Student: The target is a DUF1795 domain-containing protein from Micrococcales, possibly just one domain of it: MTDARTDSRRVPTTRLTTVSAHGGSVSFDVPADWETIVLSEDAGVVAALEPDRGGLFRTNFVLTAGPVDGPLGDWQRQFVHHDEEVADHLLLDHEELGVGGHAGSRRLTTHWTPARESVTTESWSTVVCSTGVTLTANVGTLRLTELSPLIDAVASSLVVREAGCVQDDVPGHSPA

The starting design is a 63-residue minibinder: MVIVLVDEGVSRRSIDRVVDWLKEIGVDESEIRVIPADESDPSPAMRWRLTSDGRLKFVRERR

How does it sit?

Tutor: The binder's first helix lays Trp21, Glu24 and Ile25 across target Thr110, Trp112, Ser118, Thr141 and Leu142. Its third strand brings Met46 and Trp48 to the target's leucines 92, 142 and 144. Its fourth strand, including Leu56 and Phe58, runs alongside target residues 92 to 94, with salt bridges from binder Lys57 to target Asp93 and from binder Arg60 to target Glu122 and Asp152. All structures and outcomes here come from computation, not from experiment.

Student: What does L56Y+F58Y+R60P do? Leu56 touches target Leu92 and shares a backbone hydrogen bond with it, Phe58 meets Leu144, and Arg60 has those salt bridges.

Tutor: This mutant is far less likely to bind, by the model, and has no reliable placement. It adds hydroxyls beside leucines and removes a positive charge, but their effects can't be separated.

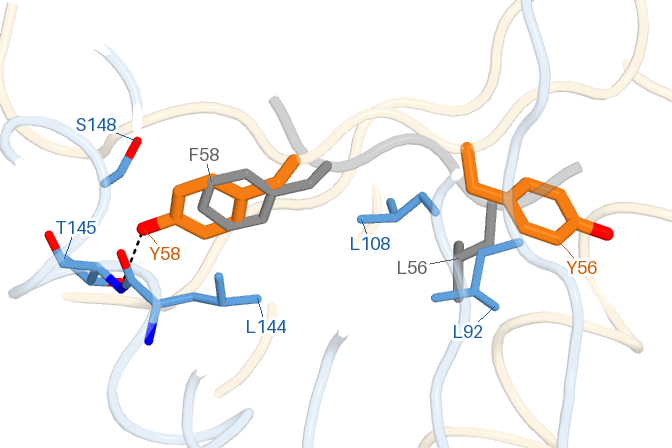
F58Y and L56Y near target Leu92, Leu108 and Leu144, with old side chains gray, new ones orange and target residues blue. The close-ups each come from a single predicted structure, whose polar contacts are dashed; the text counts only contacts that most of the models share.

Student: And F58W alone, changing the ring against target Leu144?

Tutor: It is predicted to bind more tightly and becomes the working design. Trp58 keeps Leu144 and also reaches target Leu108, Glu122, Ser148 and Ile151. The larger ring probably fills space that phenylalanine leaves empty.

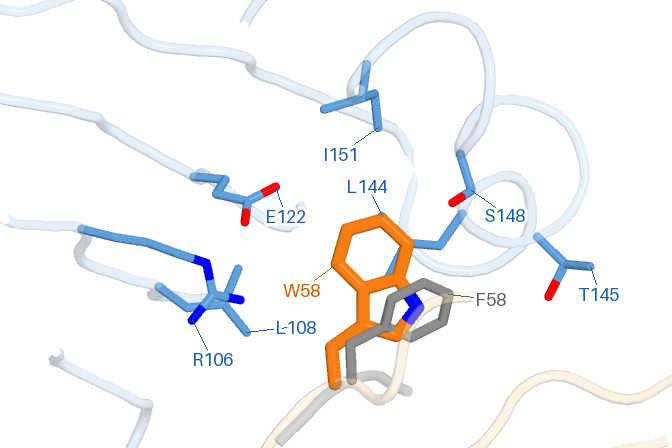
F58W among target Leu108, Glu122, Leu144, Ser148 and Ile151.

Student: Ile25 touches target Trp112, Ser118, Thr141 and Leu142. What about I25V?

Tutor: The model makes this one more likely to bind, so it is carried forward. Val25 keeps all those neighbors but Trp112. Binder Trp48 and Leu56 regain contacts with target Leu92 that had lapsed in the preceding design, backbone hydrogen bond included, while Trp21 leaves target Leu90. One carbon fewer may let the binder settle better.

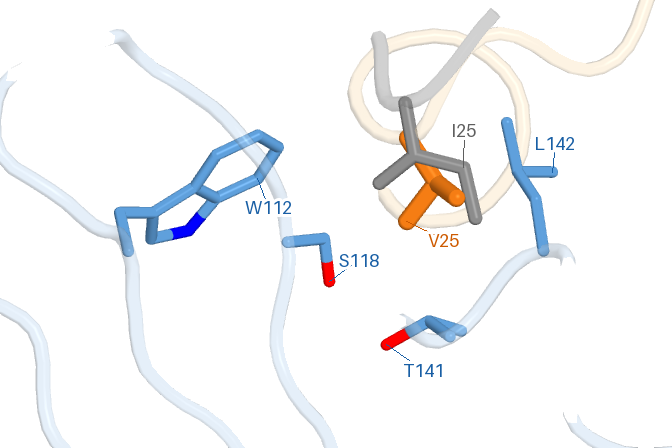
I25V with target Trp112, Ser118, Thr141 and Leu142.

Student: D28P changes a loop residue with no lasting target contact. What happens?

Tutor: Predicted binding is about the same, and the working design keeps Asp28. Proline stays clear of the target too, and the loop seems to tolerate its rigidity.

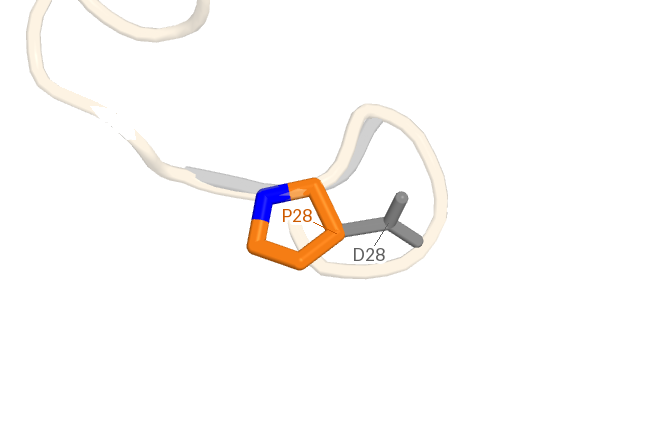
D28P, with no target residue near enough to draw.

Student: How about E24S+M46Q+L56Q? The old residues lie against target Trp112, Leu142 and Leu92, respectively.

Tutor: Binding becomes much less likely, by the model, which finds no convincing arrangement. Two hydrophobic side chains facing leucines turn polar, a plausible cost, though no single substitution can be blamed.

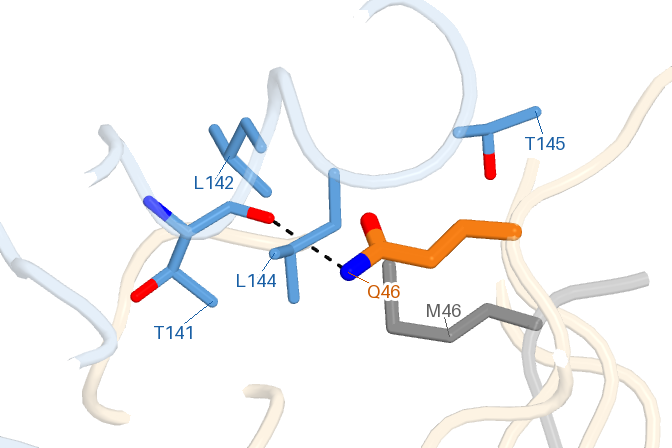
M46Q beside target Thr141, Leu142, Leu144 and Thr145.

Student: E24V+V25K+M46A alters the contacts with target Trp112 and Leu142, plus Val25's with Ser118 and Thr141. How does it fare?

Tutor: It is also far less likely to bind in the prediction, with its position uncertain. Lysine may be hard to bury where valine fits, and alanine lacks methionine's reach, but their shares are unknown.

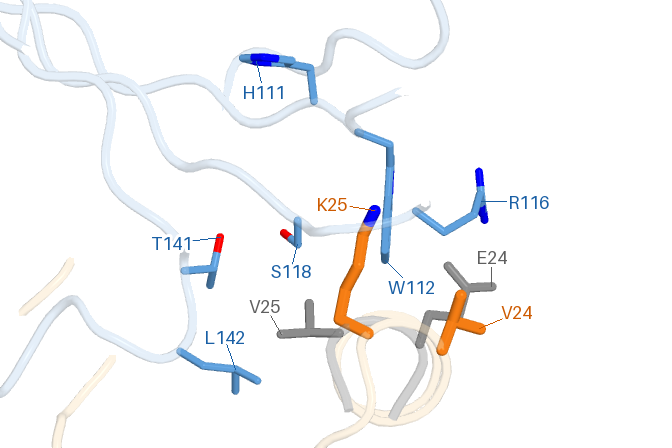
V25K and E24V, laid onto the earlier design's pose, near target Trp112, Ser118, Thr141 and Leu142.

Student: In V18T+D28P+R55T, Val18 and Asp28 have no regular target partner, while Arg55 hydrogen-bonds to the backbone of target His94. What follows?

Tutor: Tighter binding is predicted, and all three enter the working design. Thr55 rests against target Asp93, binder Trp21 gains target Leu92, and Thr18 and Pro28 remain out of contact. Threonine generally suits strands, which may help at 55. Still, D28P alone made little difference and the other two aren't isolated, so the credit stays shared.

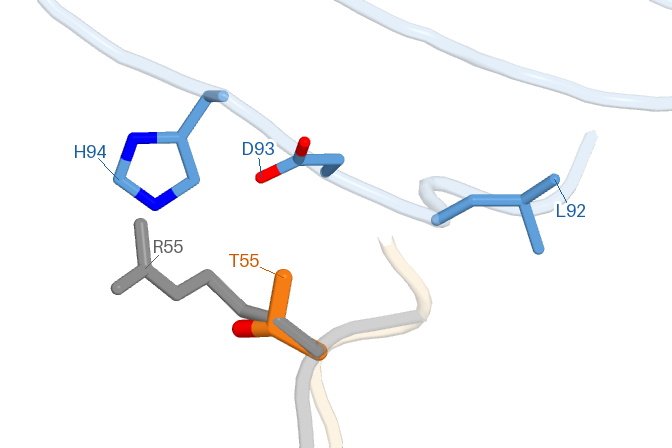
R55T beside target Leu92, Asp93 and His94.

Student: What of L56W, at the residue paired with target Leu92?

Tutor: The mutant is predicted to bind much more weakly. Trp56 touches target Leu90 and Leu92, but the backbone hydrogen bond disappears. Binder Trp58 gains target Leu108, while Trp21 loses Leu92, Trp48 loses Leu108 and Thr55 loses Asp93. The bulky ring probably disturbs the strand pairing.

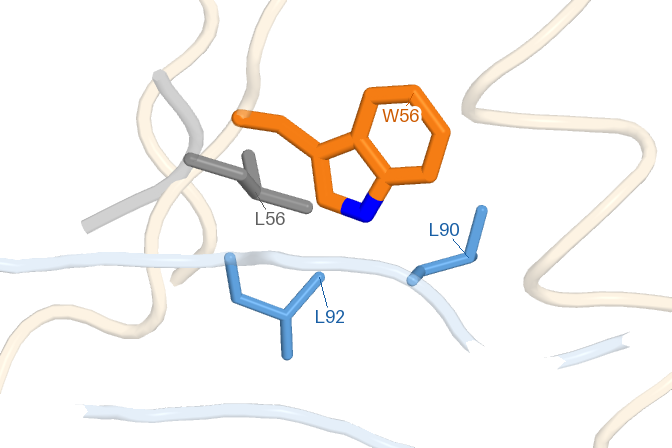
L56W with target Leu90 and Leu92.

Student: Glu24 leans on target Trp112. What does E24A do?

Tutor: It weakens predicted binding. Ala24 still touches Trp112, but binder Trp21 loses target Leu92. Glutamate's longer side chain may cover the ring better, though the contacts don't establish that.

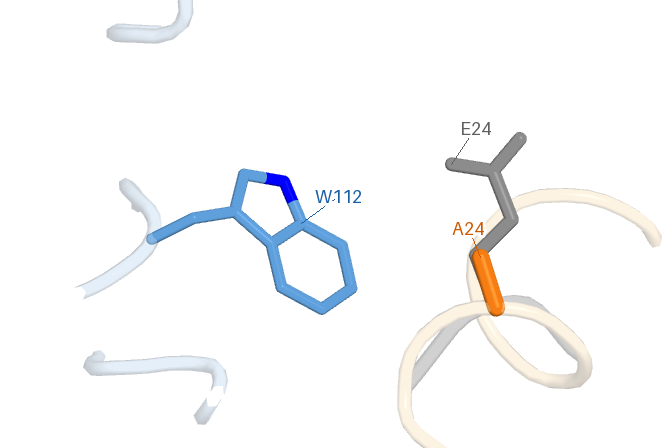
E24A beside target Trp112.

Student: And E24L+R60K+R62Q? Glu24 meets target Trp112, Arg60 bridges to Glu122 and Asp152 near the like-charged Arg106, and Arg62 has no consistent contact.

Tutor: The predicted binding is far weaker. Yet Leu24 still meets Trp112, Lys60 has the same charged neighbors and both bridges, and Gln62 stays free. The contacts don't explain this loss.

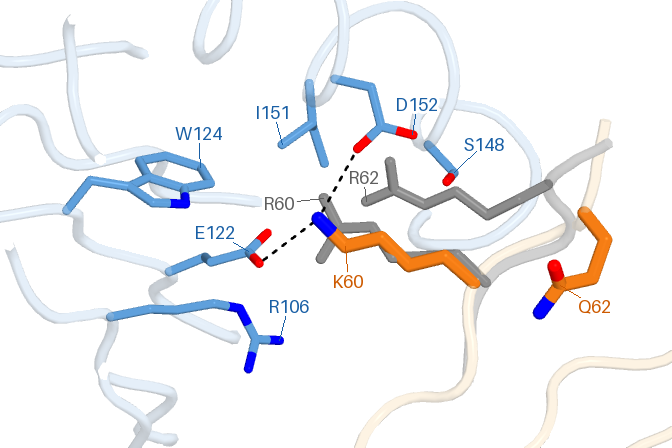
R60K and R62Q with target Arg106, Glu122 and Asp152.

Student: What about W21N+L56R+W58L? Trp21 covers target Leu92, Thr110 and Thr141, Leu56 pairs with Leu92, and Trp58 touches Glu122, Leu144, Ser148 and Ile151.

Tutor: By the model, it is much less likely to bind, and no dependable complex emerges. Losing two large rings while placing a charge beside Leu92 probably undoes much of the hydrophobic interface.

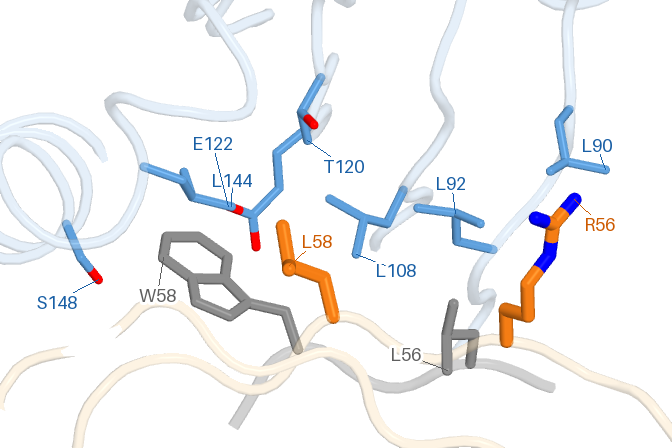
W58L and L56R near target Leu92, Leu108, Glu122 and Leu144.

Student: Arg17, in the first helix, holds no steady contact with the target. Does R17F change anything?

Tutor: It is about as likely to bind as before, by the model, and isn't kept. Phe17 does reach target Leu90, so an extra hydrophobic contact, apparently at the rim, need not bring a gain.

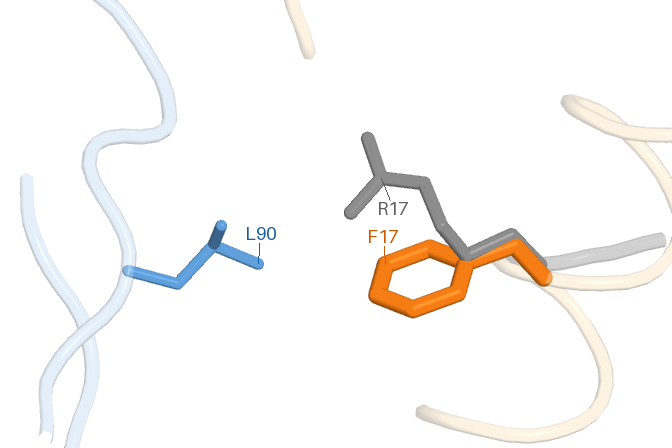
R17F beside target Leu90.

Student: Take V25L+A45Q+L56A. Val25 touches target Ser118, Thr141 and Leu142, Ala45 just grazes Thr145, and Leu56 lies against Leu92.

Tutor: The model gives it a much lower chance of binding and can't place it with confidence. Crowding at 25 or a gap at 56 could contribute, but this mutant can't distinguish them.

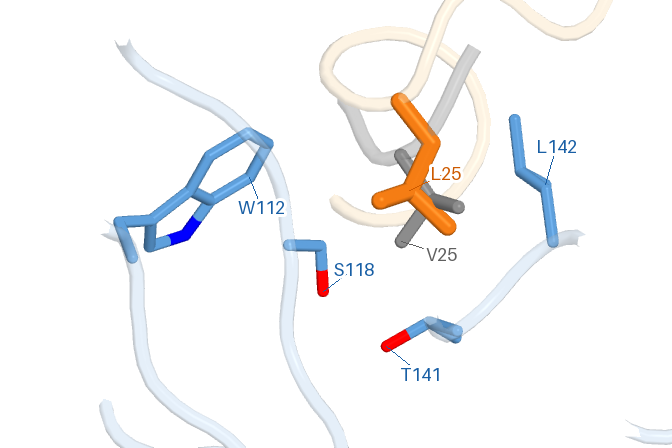
V25L, from the triple mutant, near target Trp112, Ser118, Thr141 and Leu142.

Student: What if only the partner of target Leu92 changes, with L56N?

Tutor: That alone makes binding far less likely in the model, leaving no trustworthy pose. Asparagine is close to leucine in size but polar, so the side chain's hydrophobic character probably matters. Given L56W, size seems to matter as well.

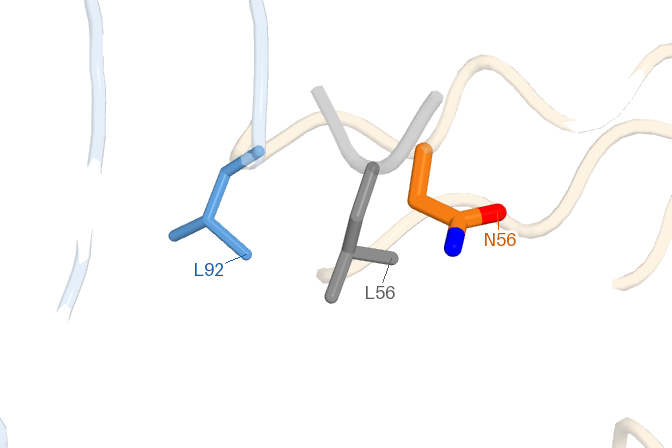
L56N beside target Leu92.

Student: And V25L by itself, amid target Ser118, Thr141 and Leu142?

Tutor: Much weaker binding is predicted. Leu25 picks up Trp112 but loses Leu142, and binder Trp21 loses target Leu92. Isoleucine, with the same mass, does keep Leu142 in the starting design, so shape seems important: valine and isoleucine branch next to the backbone, leucine farther out.

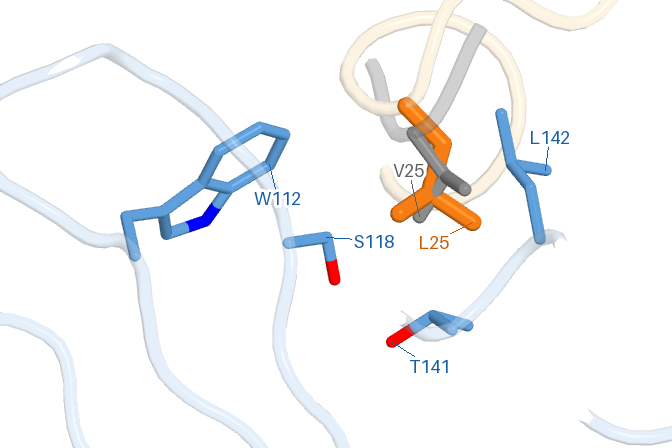
V25L alone, with target Trp112, Ser118, Thr141 and Leu142.

Student: Met46 now spans target Leu142 and Leu144. How does M46V do?

Tutor: It is predicted to bind far more weakly. Val46 keeps Leu144 and meets Thr145, adding a hydrogen bond through the backbone, but loses Leu142. Binder Val25 gains target Trp112, while Trp21, Thr55 and Trp58 lose target Leu92, Asp93 and Ile151, respectively. Valine is probably too short to span both leucines, and the binder seems to shift.

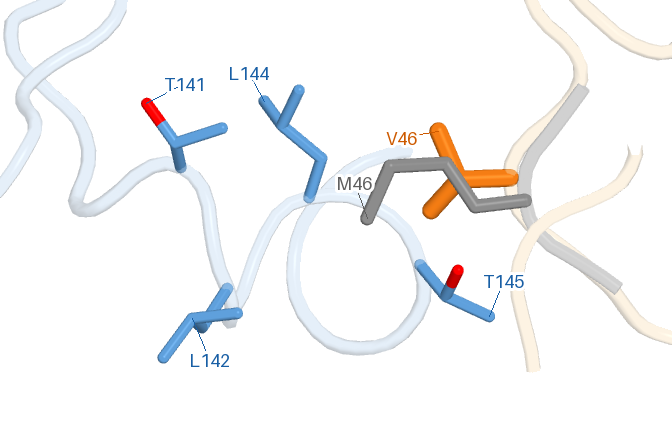
M46V with target Thr141, Leu142, Leu144 and Thr145.

Student: What does R17N do, given that Arg17 has no settled target partner?

Tutor: Predicted binding hardly changes, and Arg17 stays. Asn17 finds no partner either, and binder Trp21 loses target Leu92. That contact also vanishes in several weaker mutants, so its loss alone is unlikely to explain them.

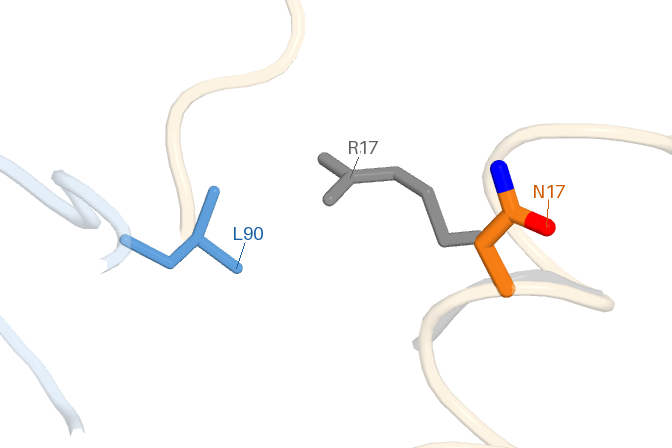
R17N near target Leu90.

Student: How about V25A+M46S+R60H? Val25 and Met46 share target Leu142, among other neighbors, and Arg60 bridges to Glu122 and Asp152.

Tutor: This combination is far less likely to bind, by the model, and its docking is unresolved. Both side chains around Leu142 shrink, and histidine is usually uncharged, so packing and salt bridges may suffer together.

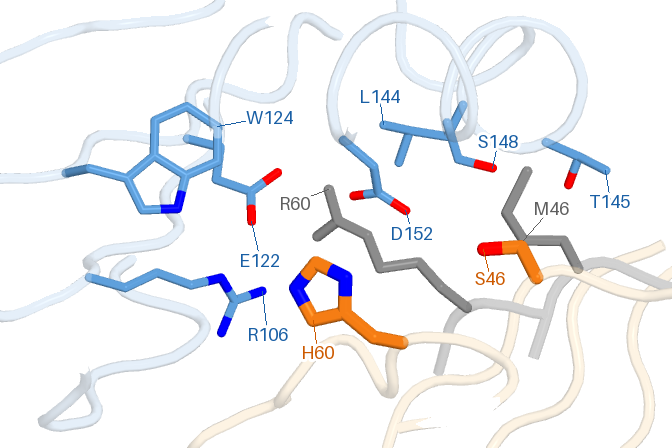
R60H and M46S near target Glu122, Leu144, Thr145 and Asp152.

Student: Trp48 nestles among target Leu92, Leu108 and Leu144. What comes of W48Y?

Tutor: The modelled likelihood of binding drops sharply, with no well-defined complex. Being aromatic seems insufficient here: tyrosine offers less surface and brings a hydroxyl toward three leucines.

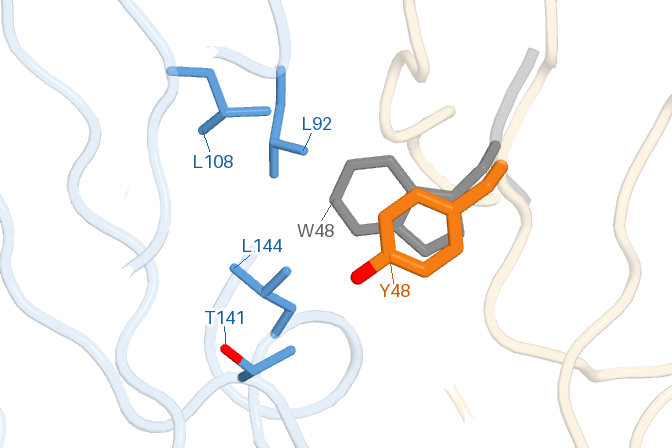
W48Y among target Leu92, Leu108, Thr141 and Leu144.

Student: Which design is best overall?

Tutor: The working design with V18T+I25V+D28P+R55T+F58W is predicted to bind far more tightly than the start, with a confidently modelled interface: MVIVLVDEGVSRRSIDRTVDWLKEVGVPESEIRVIPADESDPSPAMRWRLTSDGTLKWVRERR

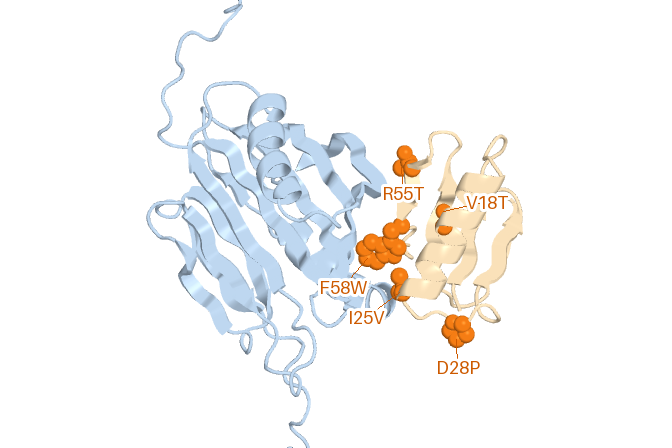
The final complex, with the target pale blue, the binder pale orange and side chains that differ from the start as orange spheres.

Student: So what does this target want from a binder?

Tutor: The predictions favor closely fitted hydrophobic side chains over the target's Leu92, Leu108, Leu142 and Leu144. On the binder, that means tryptophan at 48 and 58, a long methionine at 46, a compact valine at 25, and leucine at 56 with its backbone bonded to target Leu92.

Around that core, glutamate is favored over alanine at 24, against target Trp112. The best design also keeps Trp21, Thr55 and Lys57 by target Asp93, and Arg60 by target Glu122 and Asp152, though none of these is changed in isolation. Positions 17 and 28 look tolerant.

The predictions argue against polar or oversized residues at 56, leucine at 25, valine at 46 and tyrosine at 48. Extra bulk helps at 58, where there seems to be room, but elsewhere a new contact is no guarantee of tighter predicted binding.